# Minibinder variants against Gem-associated protein 6

The target is a molluscan Gem-associated protein 6, or possibly one domain of it, and the binder is a 63-residue miniprotein.

Target sequence: MTDEESEDLHVIFKKDPEEWMQYVYKQVSITTDDERDHIGWVYTVDPVSETFVLVRFSGEKYKLELVFGHAVRTVTILNDSTETNKERLDRLFRYDTFNNLSQEELKKKQKLLKLWLCKNRIPVTVSGSNGELLTVSDALIIKPPYGPEDCCGTNEIILGRIQGLIKNMPPDHDQW

Starting binder: NNYRGEVEFDYEAAGDELTDENLQAAARIALMFERAGITLRFKDEEIMKEVDKLVAEVKRLQQ

The two are predicted to dock like this:
Amino acid sequence: MTDEESEDLHVIFKKDPEEWMQYVYKQVSITTDDERDHIGWVYTVDPVSETFVLVRFSGEKYKLELVFGHAVRTVTILNDSTETNKERLDRLFRYDTFNNLSQEELKKKQKLLKLWLCKNRIPVTVSGSNGELLTVSDALIIKPPYGPEDCCGTNEIILGRIQGLIKNMPPDHDQW
Amino acid sequence: NNYRGEVEFDYEAAGDELTDENLQAAARIALMFERAGITLRFKDEEIMKEVDKLVAEVKRLQQ
Repeated sequence: MTDEESEDLHVIFKKDPEEWMQYVYKQVSITTDDERDHIGWVYTVDPVSETFVLVRFSGEKYKLELVFGHAVRTVTILNDSTETNKERLDRLFRYDTFNNLSQEELKKKQKLLKLWLCKNRIPVTVSGSNGELLTVSDALIIKPPYGPEDCCGTNEIILGRIQGLIKNMPPDHDQW
Repeated sequence: NNYRGEVEFDYEAAGDELTDENLQAAARIALMFERAGITLRFKDEEIMKEVDKLVAEVKRLQQ
């Protein structure tokens, strides 16, 4: 295991975690061990397996491709503009299922949760093409029906804080 | 019409072998998308079966 192509010495595994997170929302070319190239927009990287989730757009459609981290030989950034397709990539989360609550009830819950988090100095962005998601610090997503279980993120400290704030949300929003 | 709840996609992985590591990674990705309301369908039927089994087991343990 003496060359740079060794799986034990793969370039992705040698970088600081921030370096592979840098690919999210960018267009990349990933060369795998079989010397094939996989081109797409990085939606996310699974932090446990270091698996890349690539999105390829074809007109109105898109296709997903998984590239397993242990098979990755090189990653090259083709388009460094994170804002070019961020909105399109984030649409993958706009269709959370709301089957138990009406659209009006869900919108009211979202508004109240956003106000509560803002009162607690947590910056919150509404995302998704239908405005269904709340994004906290670009690291955590809160999906309908906006309970503590509906928080998704990899930063355990942020996740725990947001879940605690949701659990302690007063039922009477006039007191906020 | 917007299509919701299912995304058809090409599954690609270097080393196209059904390893435990690949199946665990695929299951983790499938769960991540399911939490967002998206059901992933892997093109390889054998992989899809194993991913479904792993996802179901994780859900049972989380009850």

The site centers on the target's strands and adjoining loops, where Val53, Leu64, Leu66 and Phe68 offer a hydrophobic surface, accompanied by the acidic Asp46 and Glu65. The binder meets it mainly through its first strand and first helix.

All structures and binding outcomes here are computed, not measured. Each round compares one mutation with the parent, the best design up to that point.

## 1. N22E

The predicted interface for N22E is about as good as the parent's, so the parent stays. In the binder's first helix, Asn22 lies against target Phe68 and hydrogen-bonds to His70. Glutamate touches both but loses that bond. The binder shifts and adds backbone hydrogen bonds to target Leu66 and Phe68, which may compensate.

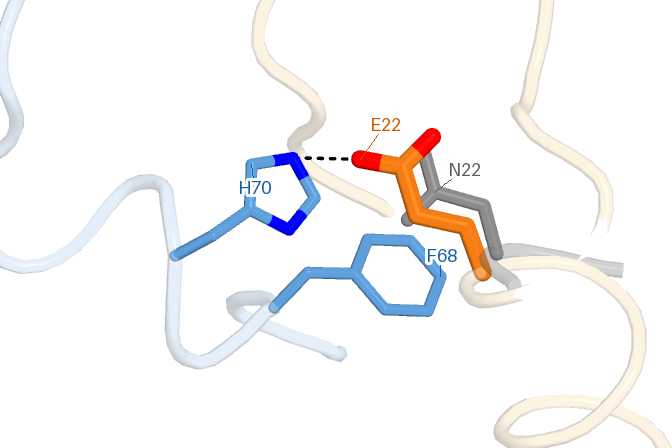
N22E, with the old side chain in gray, the new one in orange, and target Phe68 and His70 in blue. Throughout, dashed lines are the polar contacts of just the one model drawn; the text counts only contacts that most of the models share.

## 2. L40K

With L40K, modelled association is disfavored relative to the parent, and the mutation is dropped. Leu40, in the binder's second strand, only grazes target Leu64, yet the lysine variant cannot be placed reliably. A charge here may disturb the binder's own packing.

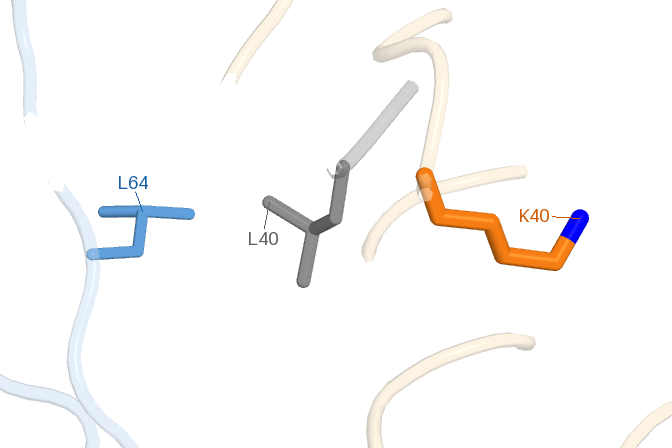
L40K beside target Leu64.

## 3. I29R

Per the model, I29R impairs recognition and is not kept. Ile29, in the binder's first helix, rests on target Val53 and Leu66, whereas arginine yields no dependable complex. This hydrophobic patch probably cannot accommodate a long, charged side chain.

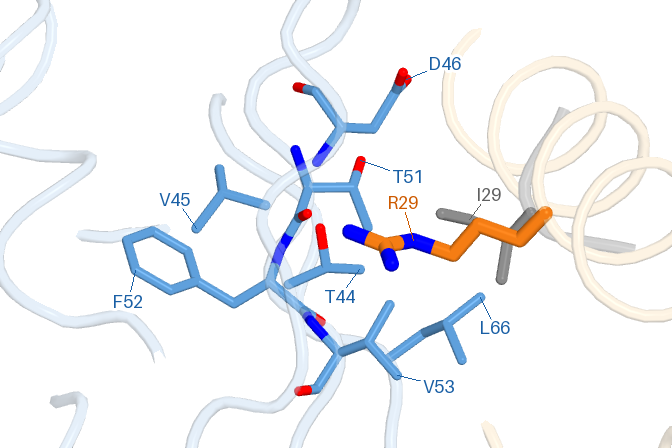
I29R laid onto the parent's pose, near target Asp46, Val53 and Leu66.

## 4. A13V

The binder bearing A13V performs like the parent in the prediction and does not replace it. Although the pose shifts, both side chains at this loop position contact target Phe68, so the extra bulk appears to add little.

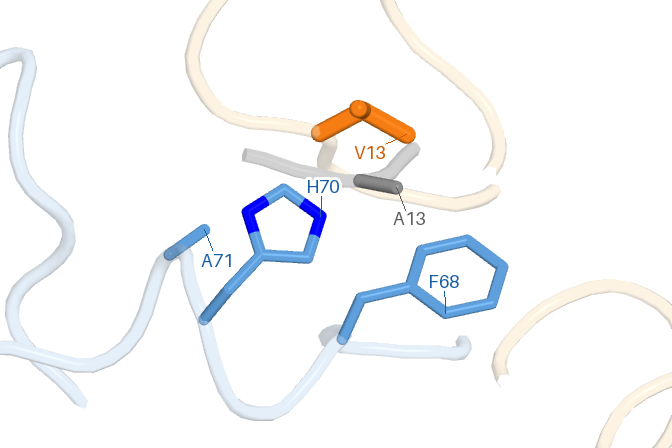
A13V near target Phe68, His70 and Ala71, with the parent laid onto the new pose.

## 5. F33Y

The F33Y variant is predicted to bind worse than the parent and is set aside. Phe33, in the binder's first helix, contacts target Val53; with tyrosine, the binding mode becomes uncertain. Burying a hydroxyl in nonpolar surroundings is a plausible cause.

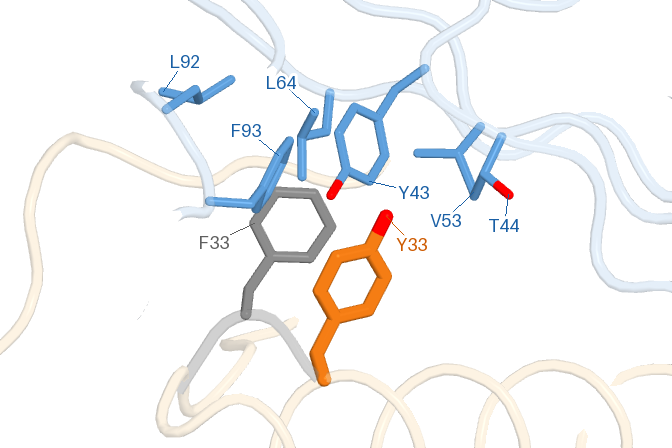
F33Y among target Tyr43, Val53, Leu64 and Phe93.

## 6. A26L

The computed interface for A26L roughly equals that of the parent, which is retained. Ala26, in the binder's first helix, brushes target Leu66 and Phe68. Leucine sits more firmly on Phe68, and binder Arg35 gains a hydrogen bond to target Gln163, without evident benefit.

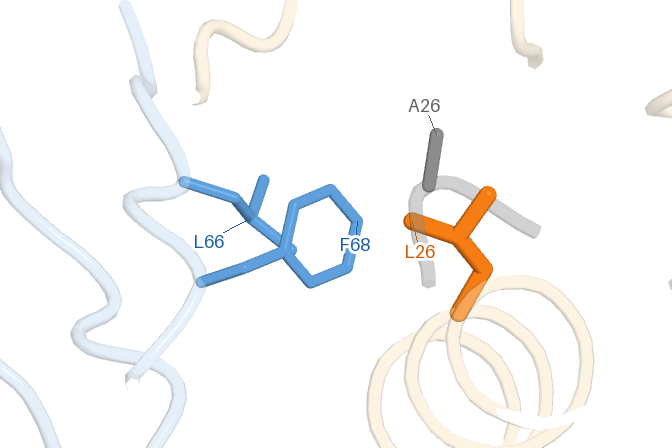
A26L beside target Leu66 and Phe68.

## 7. F42L

With F42L, predicted association is on par with the parent, so Phe42 stays. This residue of the binder's second strand reaches target Leu66, while the smaller leucine makes no lasting target contact. The contact therefore seems dispensable.

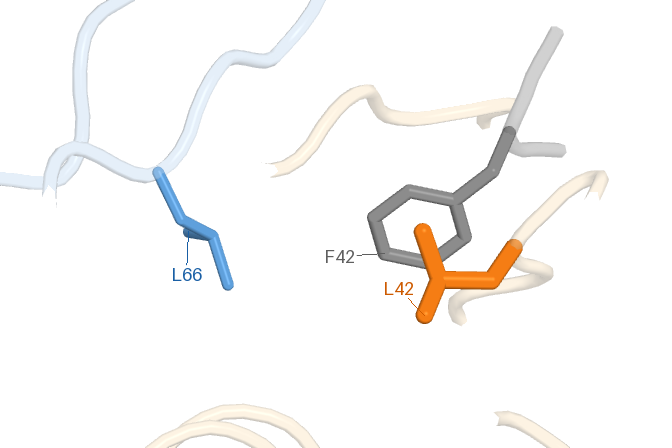
F42L beside target Leu66.

## 8. R28Y

According to the model, R28Y weakens recognition and is discarded. Arg28, in the binder's first helix, forms a salt bridge with target Asp46 and leans on Val48. Tyrosine gives no trustworthy placement, probably because a neutral ring cannot replace the charge pairing.

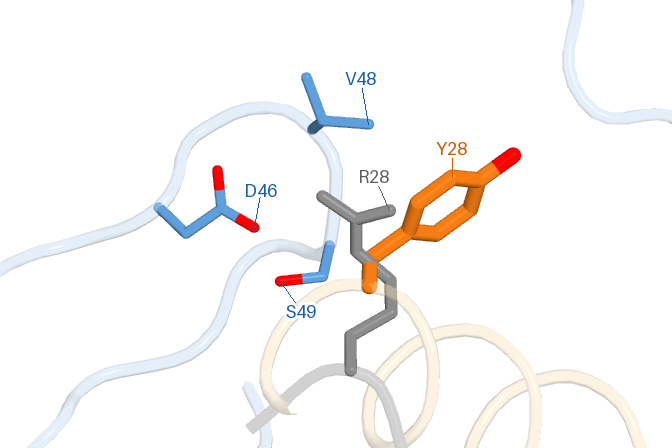
R28Y near target Asp46, Val48 and Ser49.

## 9. N2L

The binder bearing N2L is expected to perform like the parent and is not adopted. Asn2, in the binder's N-terminal loop, has no consistent target partner, and leucine only skims target Tyr62. Binder Ile29 adds a contact with target Thr51, but position 2 itself looks peripheral.

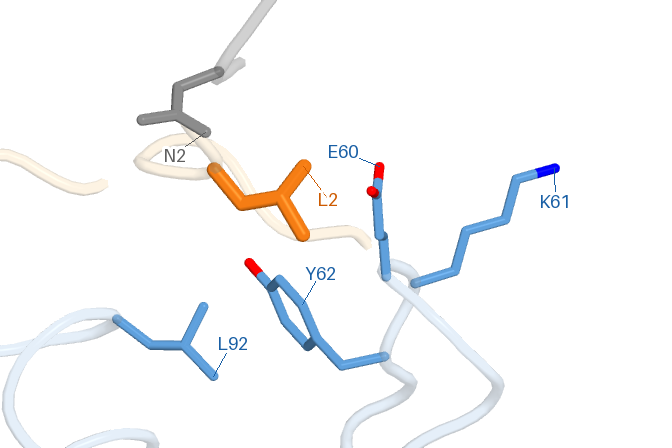
N2L near target Tyr62 and Leu92, with the parent laid onto the new pose.

## 10. I38L

Modelled binding of the I38L variant is about equivalent to that of the parent, which remains in place. This loop residue trades target Leu92 for Phe93 as the binder shifts, and binder Arg35 meets target Gln163. One hydrophobic contact apparently substitutes for another.

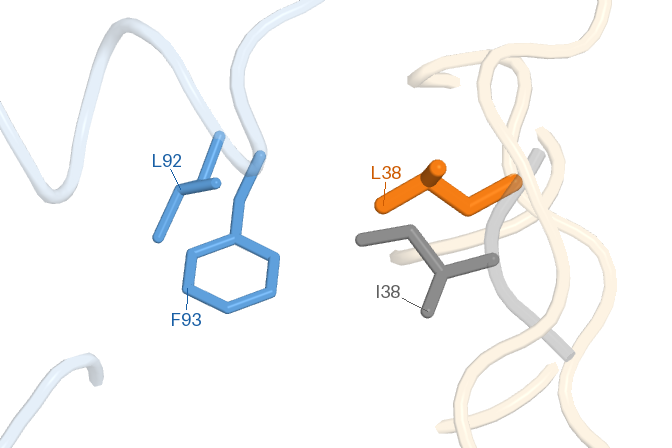
I38L beside target Leu92 and Phe93.

## 11. D10L

The predicted interface for D10L is comparable to the parent's, so Asp10 is kept. In the binder's first strand, its backbone hydrogen-bonds to that of target Leu64. With leucine, the binder moves, losing this bond and only brushing target Glu65 and Leu66, while binder Ile29 reaches target Asp46. The contacts do not clearly explain why the loss is tolerated.

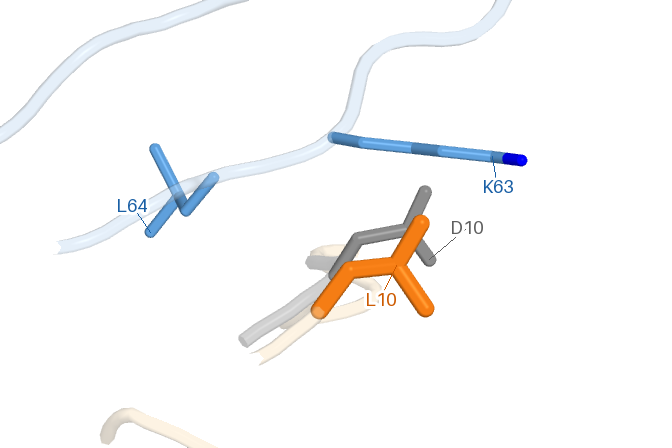
D10L near target Lys63 and Leu64, with the parent laid onto the new pose.

## 12. F9V

With F9V, predicted association is strongly favored, and this variant becomes the parent. Phe9, in the binder's first strand, lies on target Lys63 and Leu64; valine instead engages Leu64 and Leu66. Binder Asp10 gains a backbone hydrogen bond to target Leu66, and binder Arg4 bonds to the backbones of target Phe93 and Arg94. The smaller, beta-branched valine suits a strand and may let the two chains pair more closely.

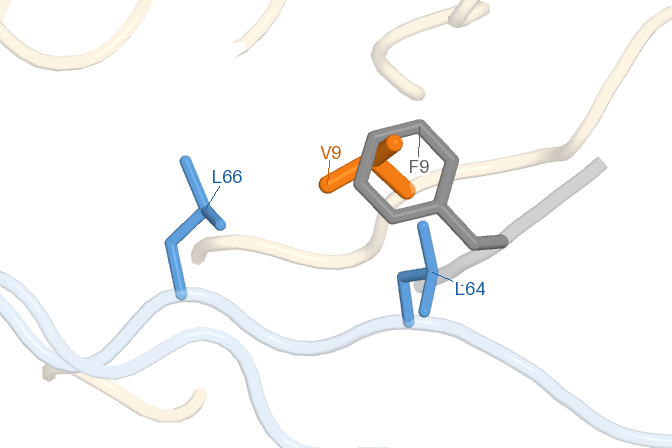
F9V beside target Leu64 and Leu66, with the previous parent laid onto the new pose.

## 13. V7L

Per the model, V7L probably impairs recognition and is not carried forward. Val7, in the binder's first strand, contacts target Tyr62 and Leu64. Leucine keeps both and adds Phe93, so the contacts alone do not explain the result. Its greater length or weaker strand preference may be responsible.

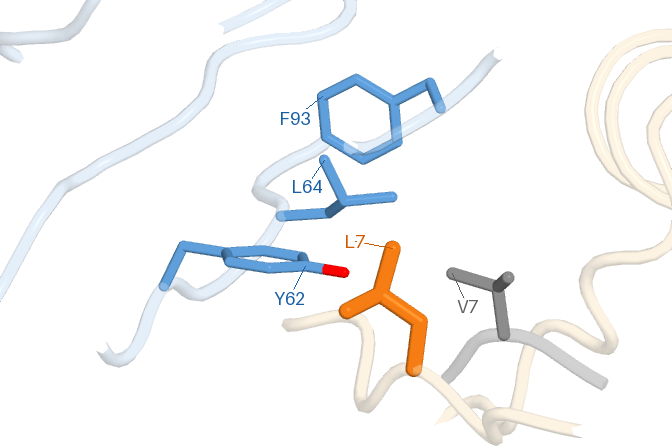
V7L among target Tyr62, Leu64 and Phe93.

## 14. N22E

The binder bearing N22E, now alongside F9V, outperforms the parent in the prediction and replaces it. Either side chain touches target Phe68, but the binder repositions. Its Tyr11 meets target Leu66, and its Glu12 meets target Thr32 while approaching the like-charged Asp34. Binder Arg4 loses its bond to target Phe93.

The same mutation is neutral in round 1, so the benefit appears to depend on Val9. In the Val9 parent, Asn22 already lacks its hydrogen bond to target His70, which may make replacing it less costly.

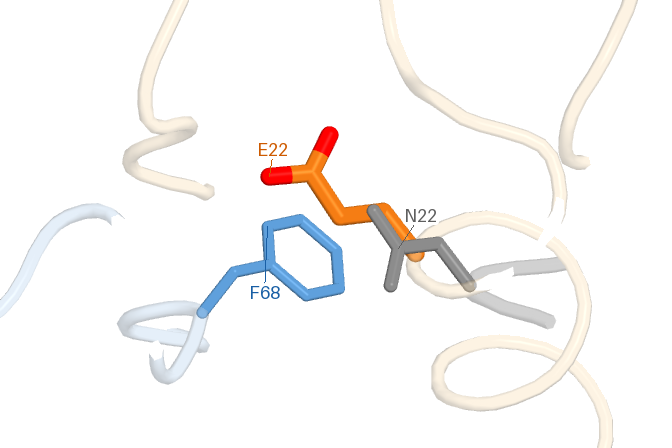
N22E beside target Phe68, with the previous parent laid onto the new pose.

## 15. V58R

The V58R variant is predicted to bind better and becomes the parent. Val58, in the binder's second helix, has no stable target contact, whereas arginine forms a salt bridge with Glu156 on a target helix. In the adjusted pose, binder Arg28 also pairs with Glu156, binder Met32 contacts target Glu149, and binder Glu8 adds a backbone hydrogen bond to target Leu64. Charge complementarity seems to extend the interface.

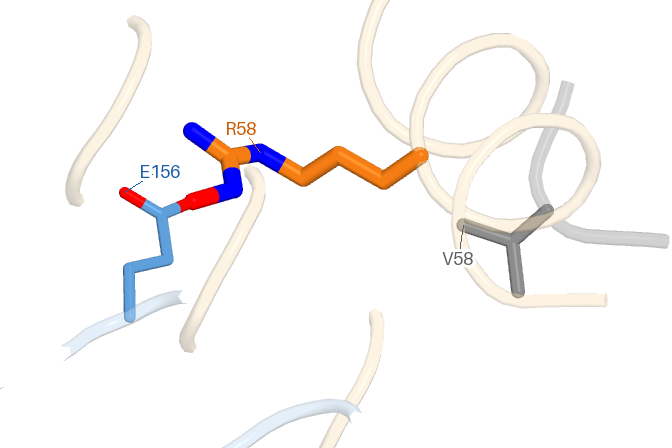
V58R beside target Glu156, with the previous parent laid onto the new pose.

## 16. Q62D

The computed interface for Q62D is worse than the parent's, and the mutation is dropped. Gln62, late in the binder's second helix, rests on target Gly160. Aspartate loses this contact, and the binder shifts, giving up both salt bridges to target Glu156 and the contact with Glu149. The added negative charge may be repelled by this acidic region.

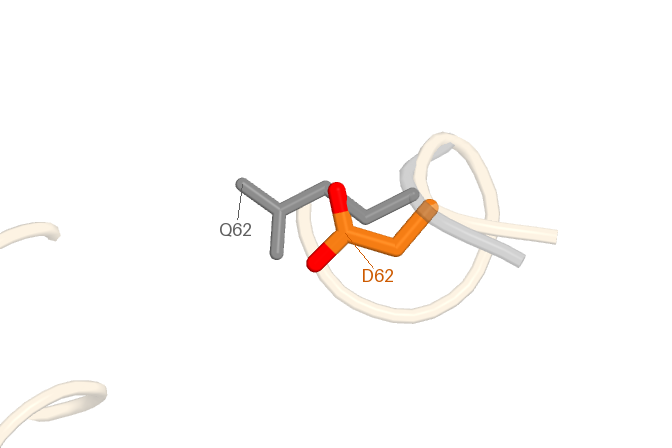
Q62D, with the parent laid onto the new pose and no target residue near enough to draw.

## The highest-ranked design

The best design carries F9V, N22E and V58R. Its predicted binding ranks far above that of the start, and its interface is modelled with confidence.

Final binder: NNYRGEVEVDYEAAGDELTDEELQAAARIALMFERAGITLRFKDEEIMKEVDKLVAERKRLQQ

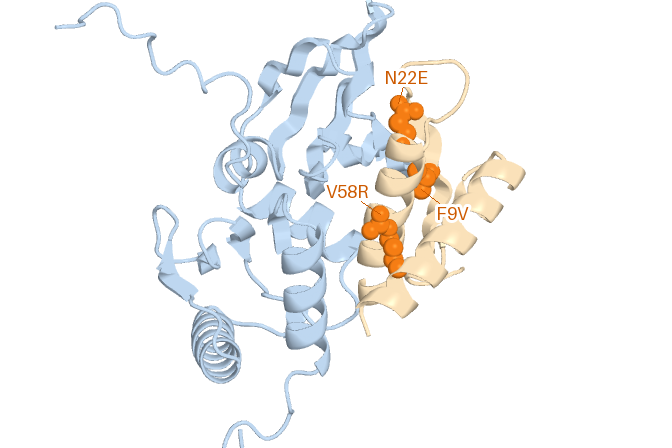
The final complex, with the target in pale blue, the binder in pale orange, and the F9V, N22E and V58R side chains as orange spheres.

## What the target wants from a binder

The predictions favor a binder strand whose backbone pairs with target Leu64, Leu66 and Phe68 through positions 8, 10 and 12. Compact valine is preferred at binder position 9, and probably at 7. On the first helix, nonpolar Ile29 and Phe33 cover the patch around target Val53, and Glu22 helps once Val9 is present. Binder Arg28 and Arg58 supply positive charge for target Glu156, with Arg28 also serving Asp46, while neutral Gln62 sits against target Gly160.

The predictions disfavor arginine at binder position 29, lysine at 40, tyrosine at 28 or 33, and aspartate at 62. The hydrophobic replacements tried at positions 2, 10, 13, 26, 38 and 42 make little difference, suggesting that close strand fit and well-placed charge matter more here than added nonpolar bulk.